# Nanobody variants against a betaproteobacterial transposase

The target is a transposase from Betaproteobacteria, or possibly one domain of it. Its site combines an acidic helical surface with neighbouring loops and strands. All structures here are computed, and each effect on binding comes from calculation rather than experiment.

Target: MAGLATIEEFEEDLEALYETHPDVAGLIDALIEELGNDEDYLQTLLDDVPKWHFMYQPAFEFKLFSEARKSNRSIYSLKLYDLDGSKIPFRVFVTYDRAVNEYLVLSVQPRKTCYDTSTADYRDLCDRYDRLNIFAH

Starting nanobody: QVQLVESGGGLVQAGGSLRLSCAASGITKGIYSYAWYRQDPGKQRALVARIRSTGNIDYDDSVKGRFTISRDNAKNTVHLQMNSLKPEDTAVYYCNAAELLSRKQYWGQGTQVTVSS

Modelled complex:
Amino acid sequence: MAGLATIEEFEEDLEALYETHPDVAGLIDALIEELGNDEDYLQTLLDDVPKWHFMYQPAFEFKLFSEARKSNRSIYSLKLYDLDGSKIPFRVFVTYDRAVNEYLVLSVQPRKTCYDTSTADYRDLCDRYDRLNIFAH
Amino acid sequence: QVQLVESGGGLVQAGGSLRLSCAASGITKGIYSYAWYRQDPGKQRALVARIRSTGNIDYDDSVKGRFTISRDNAKNTVHLQMNSLKPEDTAVYYCNAAELLSRKQYWGQGTQVTVSS
Repeated sequence: MAGLATIEEFEEDLEALYETHPDVAGLIDALIEELGNDEDYLQTLLDDVPKWHFMYQPAFEFKLFSEARKSNRSIYSLKLYDLDGSKIPFRVFVTYDRAVNEYLVLSVQPRKTCYDTSTADYRDLCDRYDRLNIFAH
Repeated sequence: QVQLVESGGGLVQAGGSLRLSCAASGITKGIYSYAWYRQDPGKQRALVARIRSTGNIDYDDSVKGRFTISRDNAKNTVHLQMNSLKPEDTAVYYCNAAELLSRKQYWGQGTQVTVSS
């Protein structure tokens, strides 16, 4: 059964975000909790990527982070929406560990800079991913 | 099967106060947000106040400083304290509950608030 977990560094990101953007932190916190309790949703997340052509107003869109993939890192981003459909100016980064069928929440970063691969924040995200060593069997 | 029942509406003179209450029952999943909406004749429902499970609160600009939303998780109730009421506050007020992931919303039947000059 598919699971969802967070790494310690993400929890630290979330704590810091509560200090500066408590409404965003609270939304992310609630979303991660709800998603982690929905095994059926998690089972289909990679197979059933939310599609905008269905005219849905989803809680998030799940997309491959293509720049990370170029360096052989399978990292996905969550584009988040508030209850009124407005875009949240932060991204949550996730990976999937196929060996144990578990998603791992890695990081939360501002949308404005999160895709800039020249930043220390991008290098830190990659380091968090690399430390998971999820293919080392 | 979430059900929301509003109470506390009525007629009040300008400058007066009312306290709206909303009792929620049948909750089987987490409710991320409770809110109060108002509806004027011929218009869509408009957000007045929202309180999230995290305690984060939003108010419409026209009610800031006059209205206070609160929730009591032990009793599954939400309240709207309406102070310094104006004739413009006259509307039907609806209690709303929302789940975050599913986007499912629940609505009460509404309670009339009438503010006389």

Numbering is sequential along each chain, not by an antibody scheme. Initially, the nanobody's CDR1 and CDR2 lie along the helix bearing target Asp23, Gly26 and Ala30, while CDR3 reaches Glu34, Tyr41 and the loops around Pro58 and Leu83. Each mutant is compared with the working design, the best so far.

## K29R+S102R

Neither Lys29 (CDR1) nor Ser102 (CDR3) touches the target steadily. The K29R+S102R variant is a keeper, predicted to bind better, and becomes the working design. Both arginines form salt bridges with target Asp38, and Arg102 also rests against target Tyr41. Long cationic side chains plausibly suit this acidic patch, although their contributions are not separated.

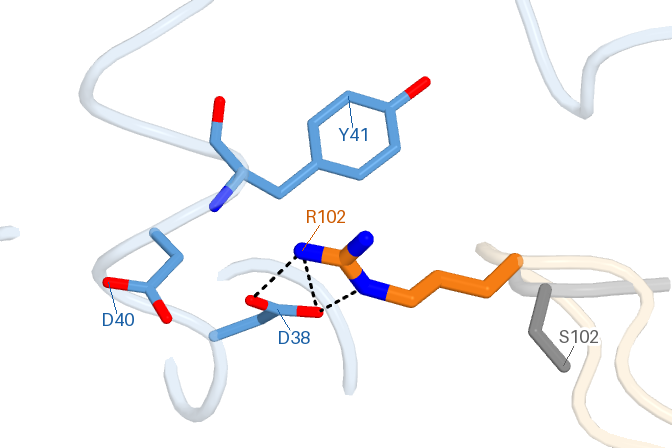
S102R near target Asp38, Asp40 and Tyr41, with the old side chain gray, the new one orange and target residues blue. Dashes in these pictures mark polar contacts in a single prediction; only those that persist from model to model count as bonds in the text.

## L100W+R103K

In CDR3, Leu100 sits against target Leu27, Ala30, Leu31 and Leu83. Arg103 hydrogen-bonds to the target backbone at Gln57, Pro58, Tyr81 and Asp82. Versus the working design, this mutant is probably a far weaker binder. No reliable binding mode emerges. Tryptophan may be too bulky, or lysine may fail to reproduce arginine's multiple hydrogen bonds.

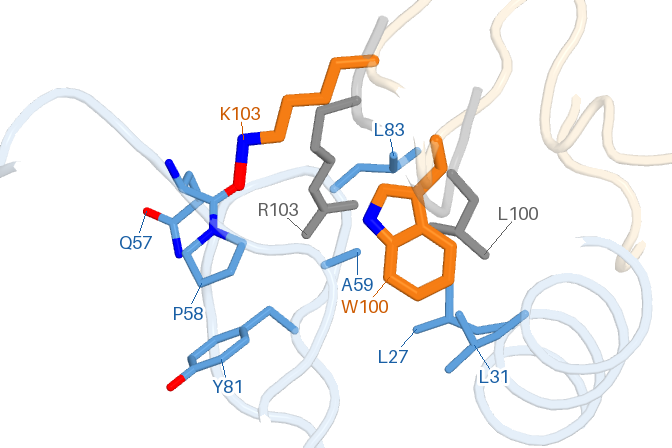
L100W+R103K among target Leu27, Leu31, Gln57, Pro58, Tyr81 and Leu83.

## R102W+R103M

Arg102 pairs with target Asp38, and Arg103 ties together two target loops. As a result of R102W+R103M, predicted affinity decreases. Trp102 lies against target Tyr41, Tyr56 and Pro58, and Met103 against Ala59 and Leu83. This nonpolar contact apparently cannot replace the lost salt bridge and hydrogen bonds.

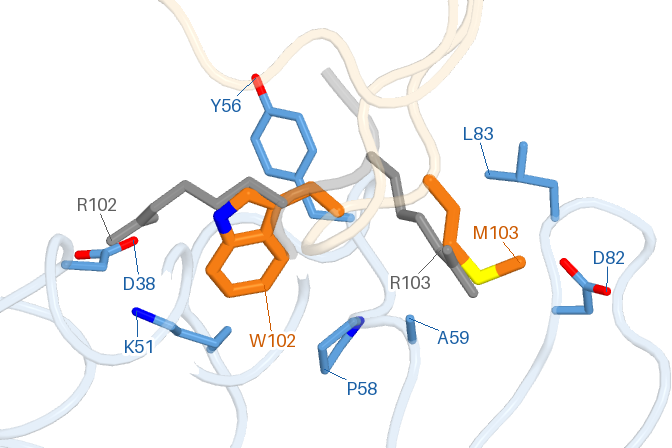
R102W+R103M near target Asp38, Tyr56, Pro58, Ala59 and Leu83.

## Y32K+S53E

Tyr32 (CDR1) covers target Ala30 and Leu83, while Ser53 (CDR2) only grazes Ala30. This variant is dropped, as it is expected to bind far worse. The model cannot place it with confidence. Losing the aromatic ring or bringing a carboxylate toward an acidic helix could each be responsible.

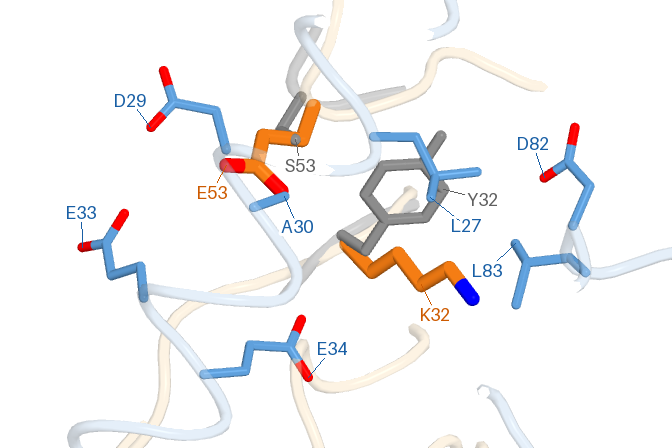
Y32K+S53E laid onto the earlier design's pose, near target Asp29, Ala30, Glu33 and Leu83.

## R29N+D58N

Arg29 forms a salt bridge with target Asp38, whereas the nanobody's Asp58 (CDR2) has no stable contact. Against the working design, this mutant is probably the stronger binder, and it is carried forward. Asn29 brushes target Asn37, Asn58 stays clear, and Tyr32 gains a hydrogen bond to target Asp82. Removing a negative charge may help near an acidic target, but the changed residues' contacts do not explain the gain.

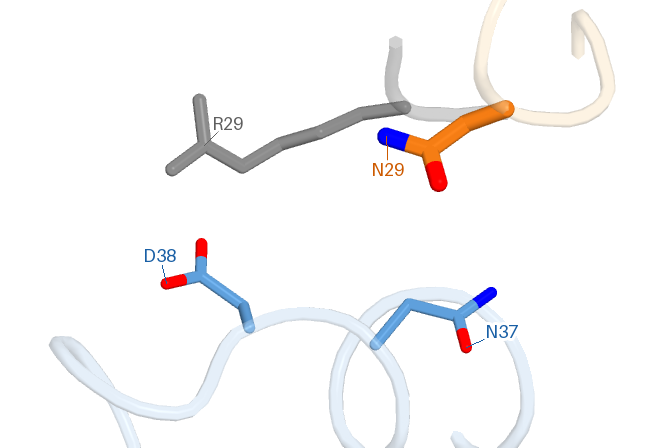
R29N beside target Asn37 and Asp38.

## S33W

Ser33 (CDR1) makes marginal contact with target Leu83. With S33W, computed affinity falls. The tryptophan reaches target Leu83 and Asp84, and Arg52 gains a salt bridge to Asp84, but Leu100 loses Leu83. The large ring may displace better packing than it supplies.

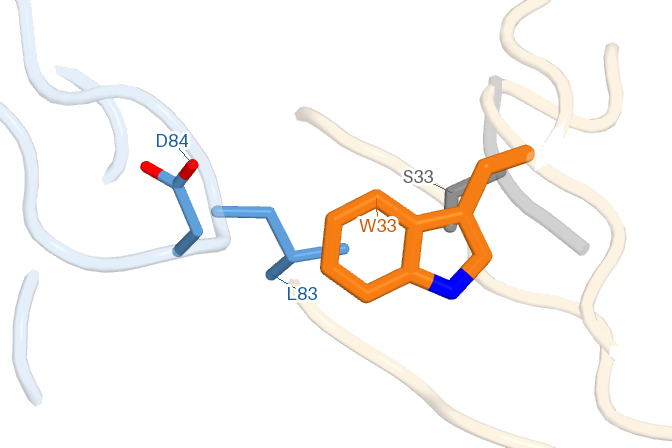
S33W beside target Leu83 and Asp84.

## S53N

Ser53 now has no persistent target contact. The S53N variant is predicted to bind better and becomes the working design. Asn53 lies against target Gly26 and hydrogen-bonds to its backbone, which the absence of a side chain leaves accessible. The nanobody's Thr54 gains a hydrogen bond to target Asp23, and its Gly30 backbone one to Glu33. Despite minor packing losses, the short amide seems to seat both loops on the helix.

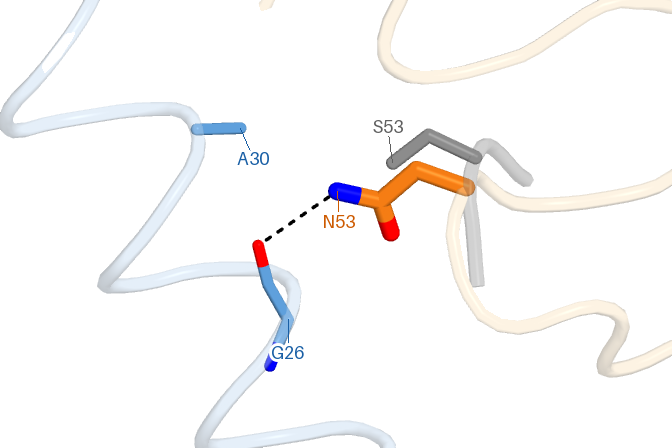
S53N near target Gly26 and Ala30.

## N29R+E99F

Asn29 now touches target Glu34 and hydrogen-bonds to Asn37. Glu99 (CDR3) sits close to the like-charged target Glu34. Relative to the working design, this mutant is probably the weaker binder. Arg29 pairs with target Glu33 and Phe99 rests on Glu34, but Gly30 loses its hydrogen bond and Tyr32 leaves target Ala30. CDR1 may sit less well.

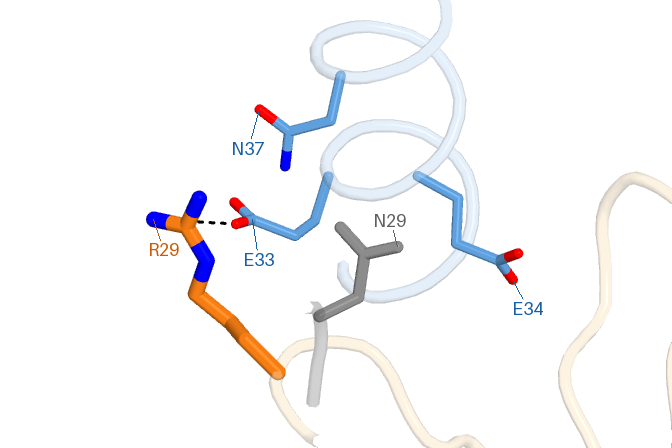
N29R near target Glu33, Glu34 and Asn37.

## N56S+R103G

Asn56 (CDR2) touches and hydrogen-bonds to target Asp23, and Arg103 bridges the target loops. Following N56S+R103G, modelled affinity decreases. Ser56 preserves the hydrogen bond, whereas Gly103 holds no lasting contact. The missing arginine network is the likelier cause.

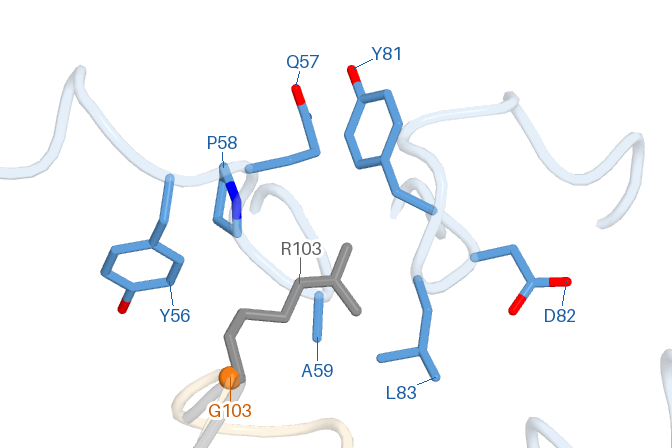
R103G beside target residues Tyr56 to Ala59 and Tyr81 to Leu83.

## N29R

This change alone replaces the asparagine that contacts target Glu34 and Asn37. The variant brings no clear predicted gain or loss, so Asn29 stays. Arg29 leans on target Asn37, and the Gly30 hydrogen bond disappears. Position 29 appears tolerant, which hints that D58N mattered in the earlier pair.

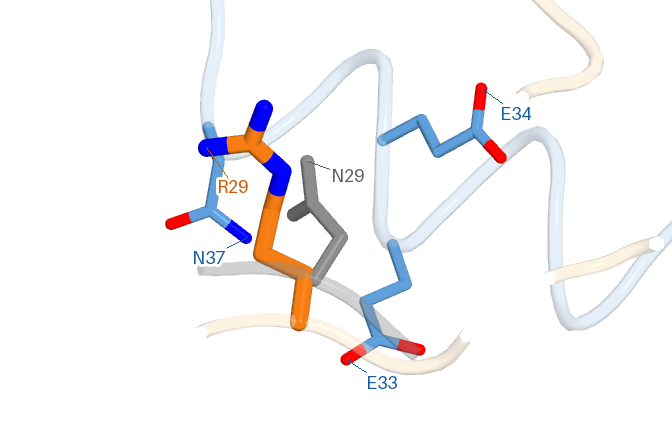
N29R alongside target Glu33, Glu34 and Asn37.

## E99F

Here only Glu99, the neighbour of target Glu34, changes. Versus the working design, E99F is probably the weaker binder. Phe99 meets Glu34, but Asn29 and Gly30 lose their hydrogen bonds to the target. Any relief of repulsion seems outweighed by the ring unsettling CDR1, which could also account for N29R+E99F.

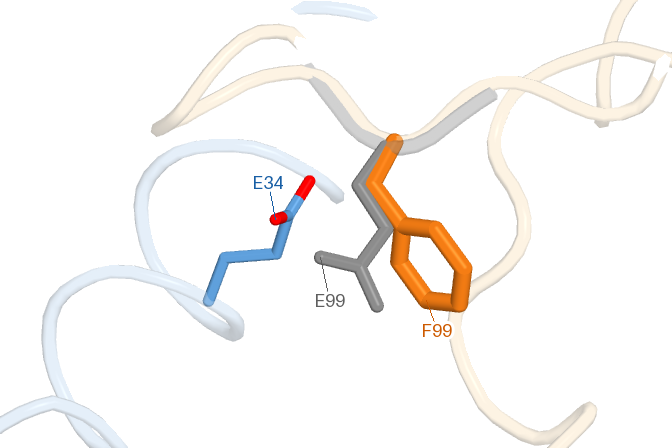
E99F beside target Glu34.

## N29H+N53R

Asn29 hydrogen-bonds to target Asn37, and Asn53 to the backbone of target Gly26. As a result of both changes, expected affinity drops. His29 only skims the target, and Arg53 touches Ala30 and pairs with Glu33. That salt bridge apparently does not compensate for the hydrogen bonds lost from positions 29, 30 and 53.

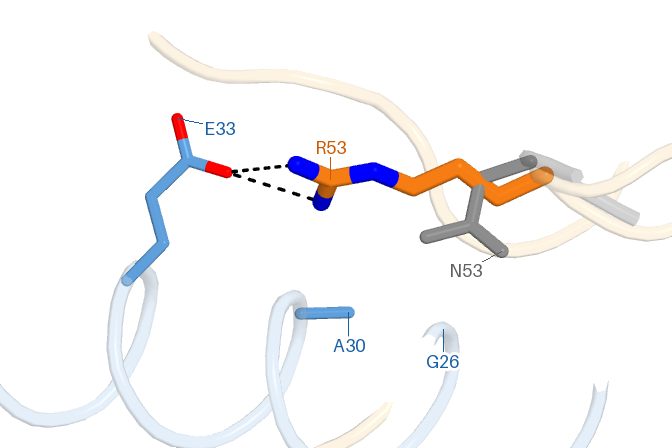
N53R near target Gly26, Ala30 and Glu33.

## N29S+N56S

These asparagines hydrogen-bond to target Asn37 and Asp23, respectively. The double serine variant is predicted to bind about equally well, and the working design is unchanged. Both hydrogen bonds survive, so a small polar group seems sufficient. This also points to R103G as the liability in N56S+R103G.

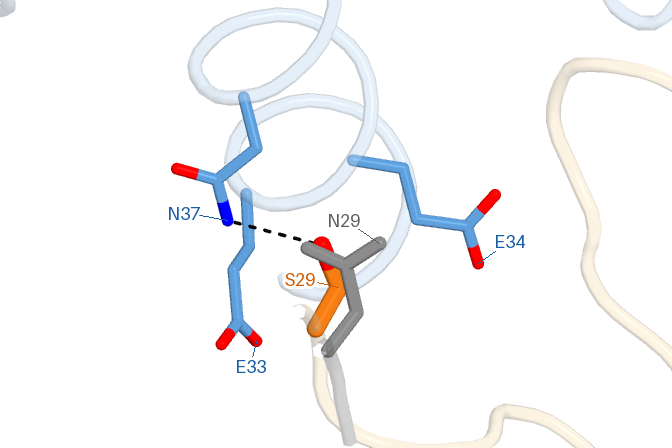
N29S near target Glu33, Glu34 and Asn37.

## T54D+R102Y

Thr54 (CDR2) hydrogen-bonds to target Asp23, while Arg102 engages Asp38 and Tyr41. Compared with the working design, this mutant is probably much weaker. Asp54 loses its hydrogen bond and scarcely reaches target Tyr18 and Gly26. Tyr102 still contacts Tyr41 and hydrogen-bonds to Asp38, but lacks the charge. Both changes make the nanobody more negative, which likely suits this site poorly.

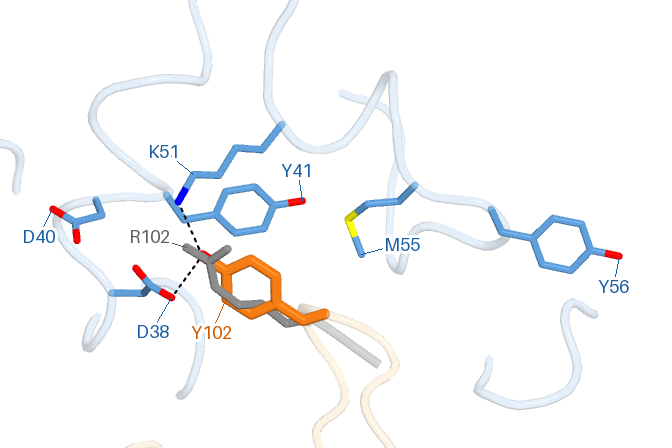
R102Y near target Asp38, Asp40, Tyr41 and Tyr56.

## N29S+R103G

Asn29 contacts the target helix, and Arg103 the backbone of two target loops. With N29S+R103G, predicted affinity decreases sharply. Ser29 just reaches target Glu33, Gly103 just reaches Tyr56, and the Gly30 hydrogen bond is lost. Because serine was tolerated at position 29 alongside N56S, removal of Arg103 is probably the main cause.

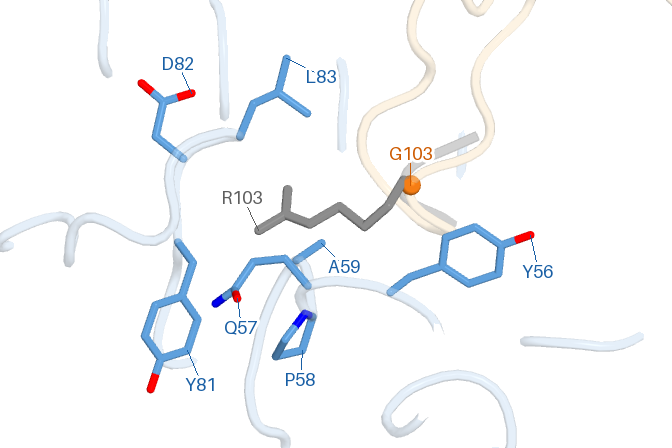
R103G near target Gln57, Pro58, Tyr81, Asp82 and Leu83.

## The final design

The best design carries K29N+S53N+D58N+S102R. It is predicted to bind far better than the starting nanobody, with a confidently modelled interface.

Final nanobody: QVQLVESGGGLVQAGGSLRLSCAASGITNGIYSYAWYRQDPGKQRALVARIRNTGNINYDDSVKGRFTISRDNAKNTVHLQMNSLKPEDTAVYYCNAAELLRRKQYWGQGTQVTVSS

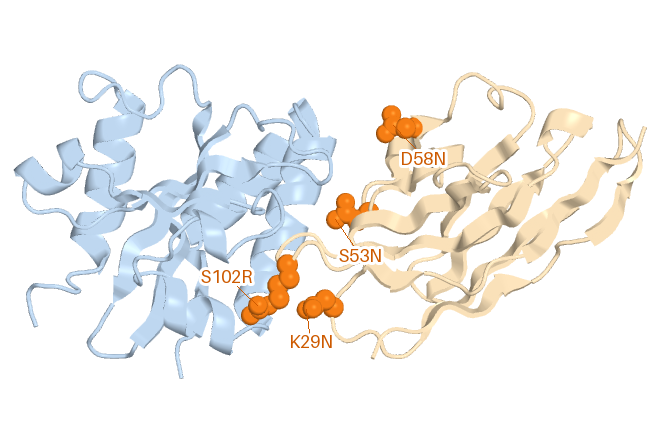
The final complex, with the target pale blue, the nanobody pale orange and side chains that differ from the start as orange spheres.

## What the target wants

The predictions favor an interface built around CDR3. Arg103 bonds to the backbone of two target loops, and every mutant replacing it fares worse, although none changes it alone. Arg102 supplies a positive charge for target Asp38. Leu100 and Leu101 provide aliphatic packing around target Leu31, with backbone hydrogen bonds to Glu34. Tyr32 covers target Leu83 and, with Arg52, engages Asp82.

Along the helix, the models favor short, neutral hydrogen-bonding side chains: Asn53 at target Gly26, and Thr54 with asparagine or serine 56 at Asp23. Position 29 accepts several polar residues, and neutral Asn58 may help without touching the target.

The predictions argue against bulky aromatics at 33 and 99 and, less directly, at 100 and 102. Acidic residues at 53 and 54 are also suspect, as is any trade of existing hydrogen bonds for a new salt bridge or extra packing.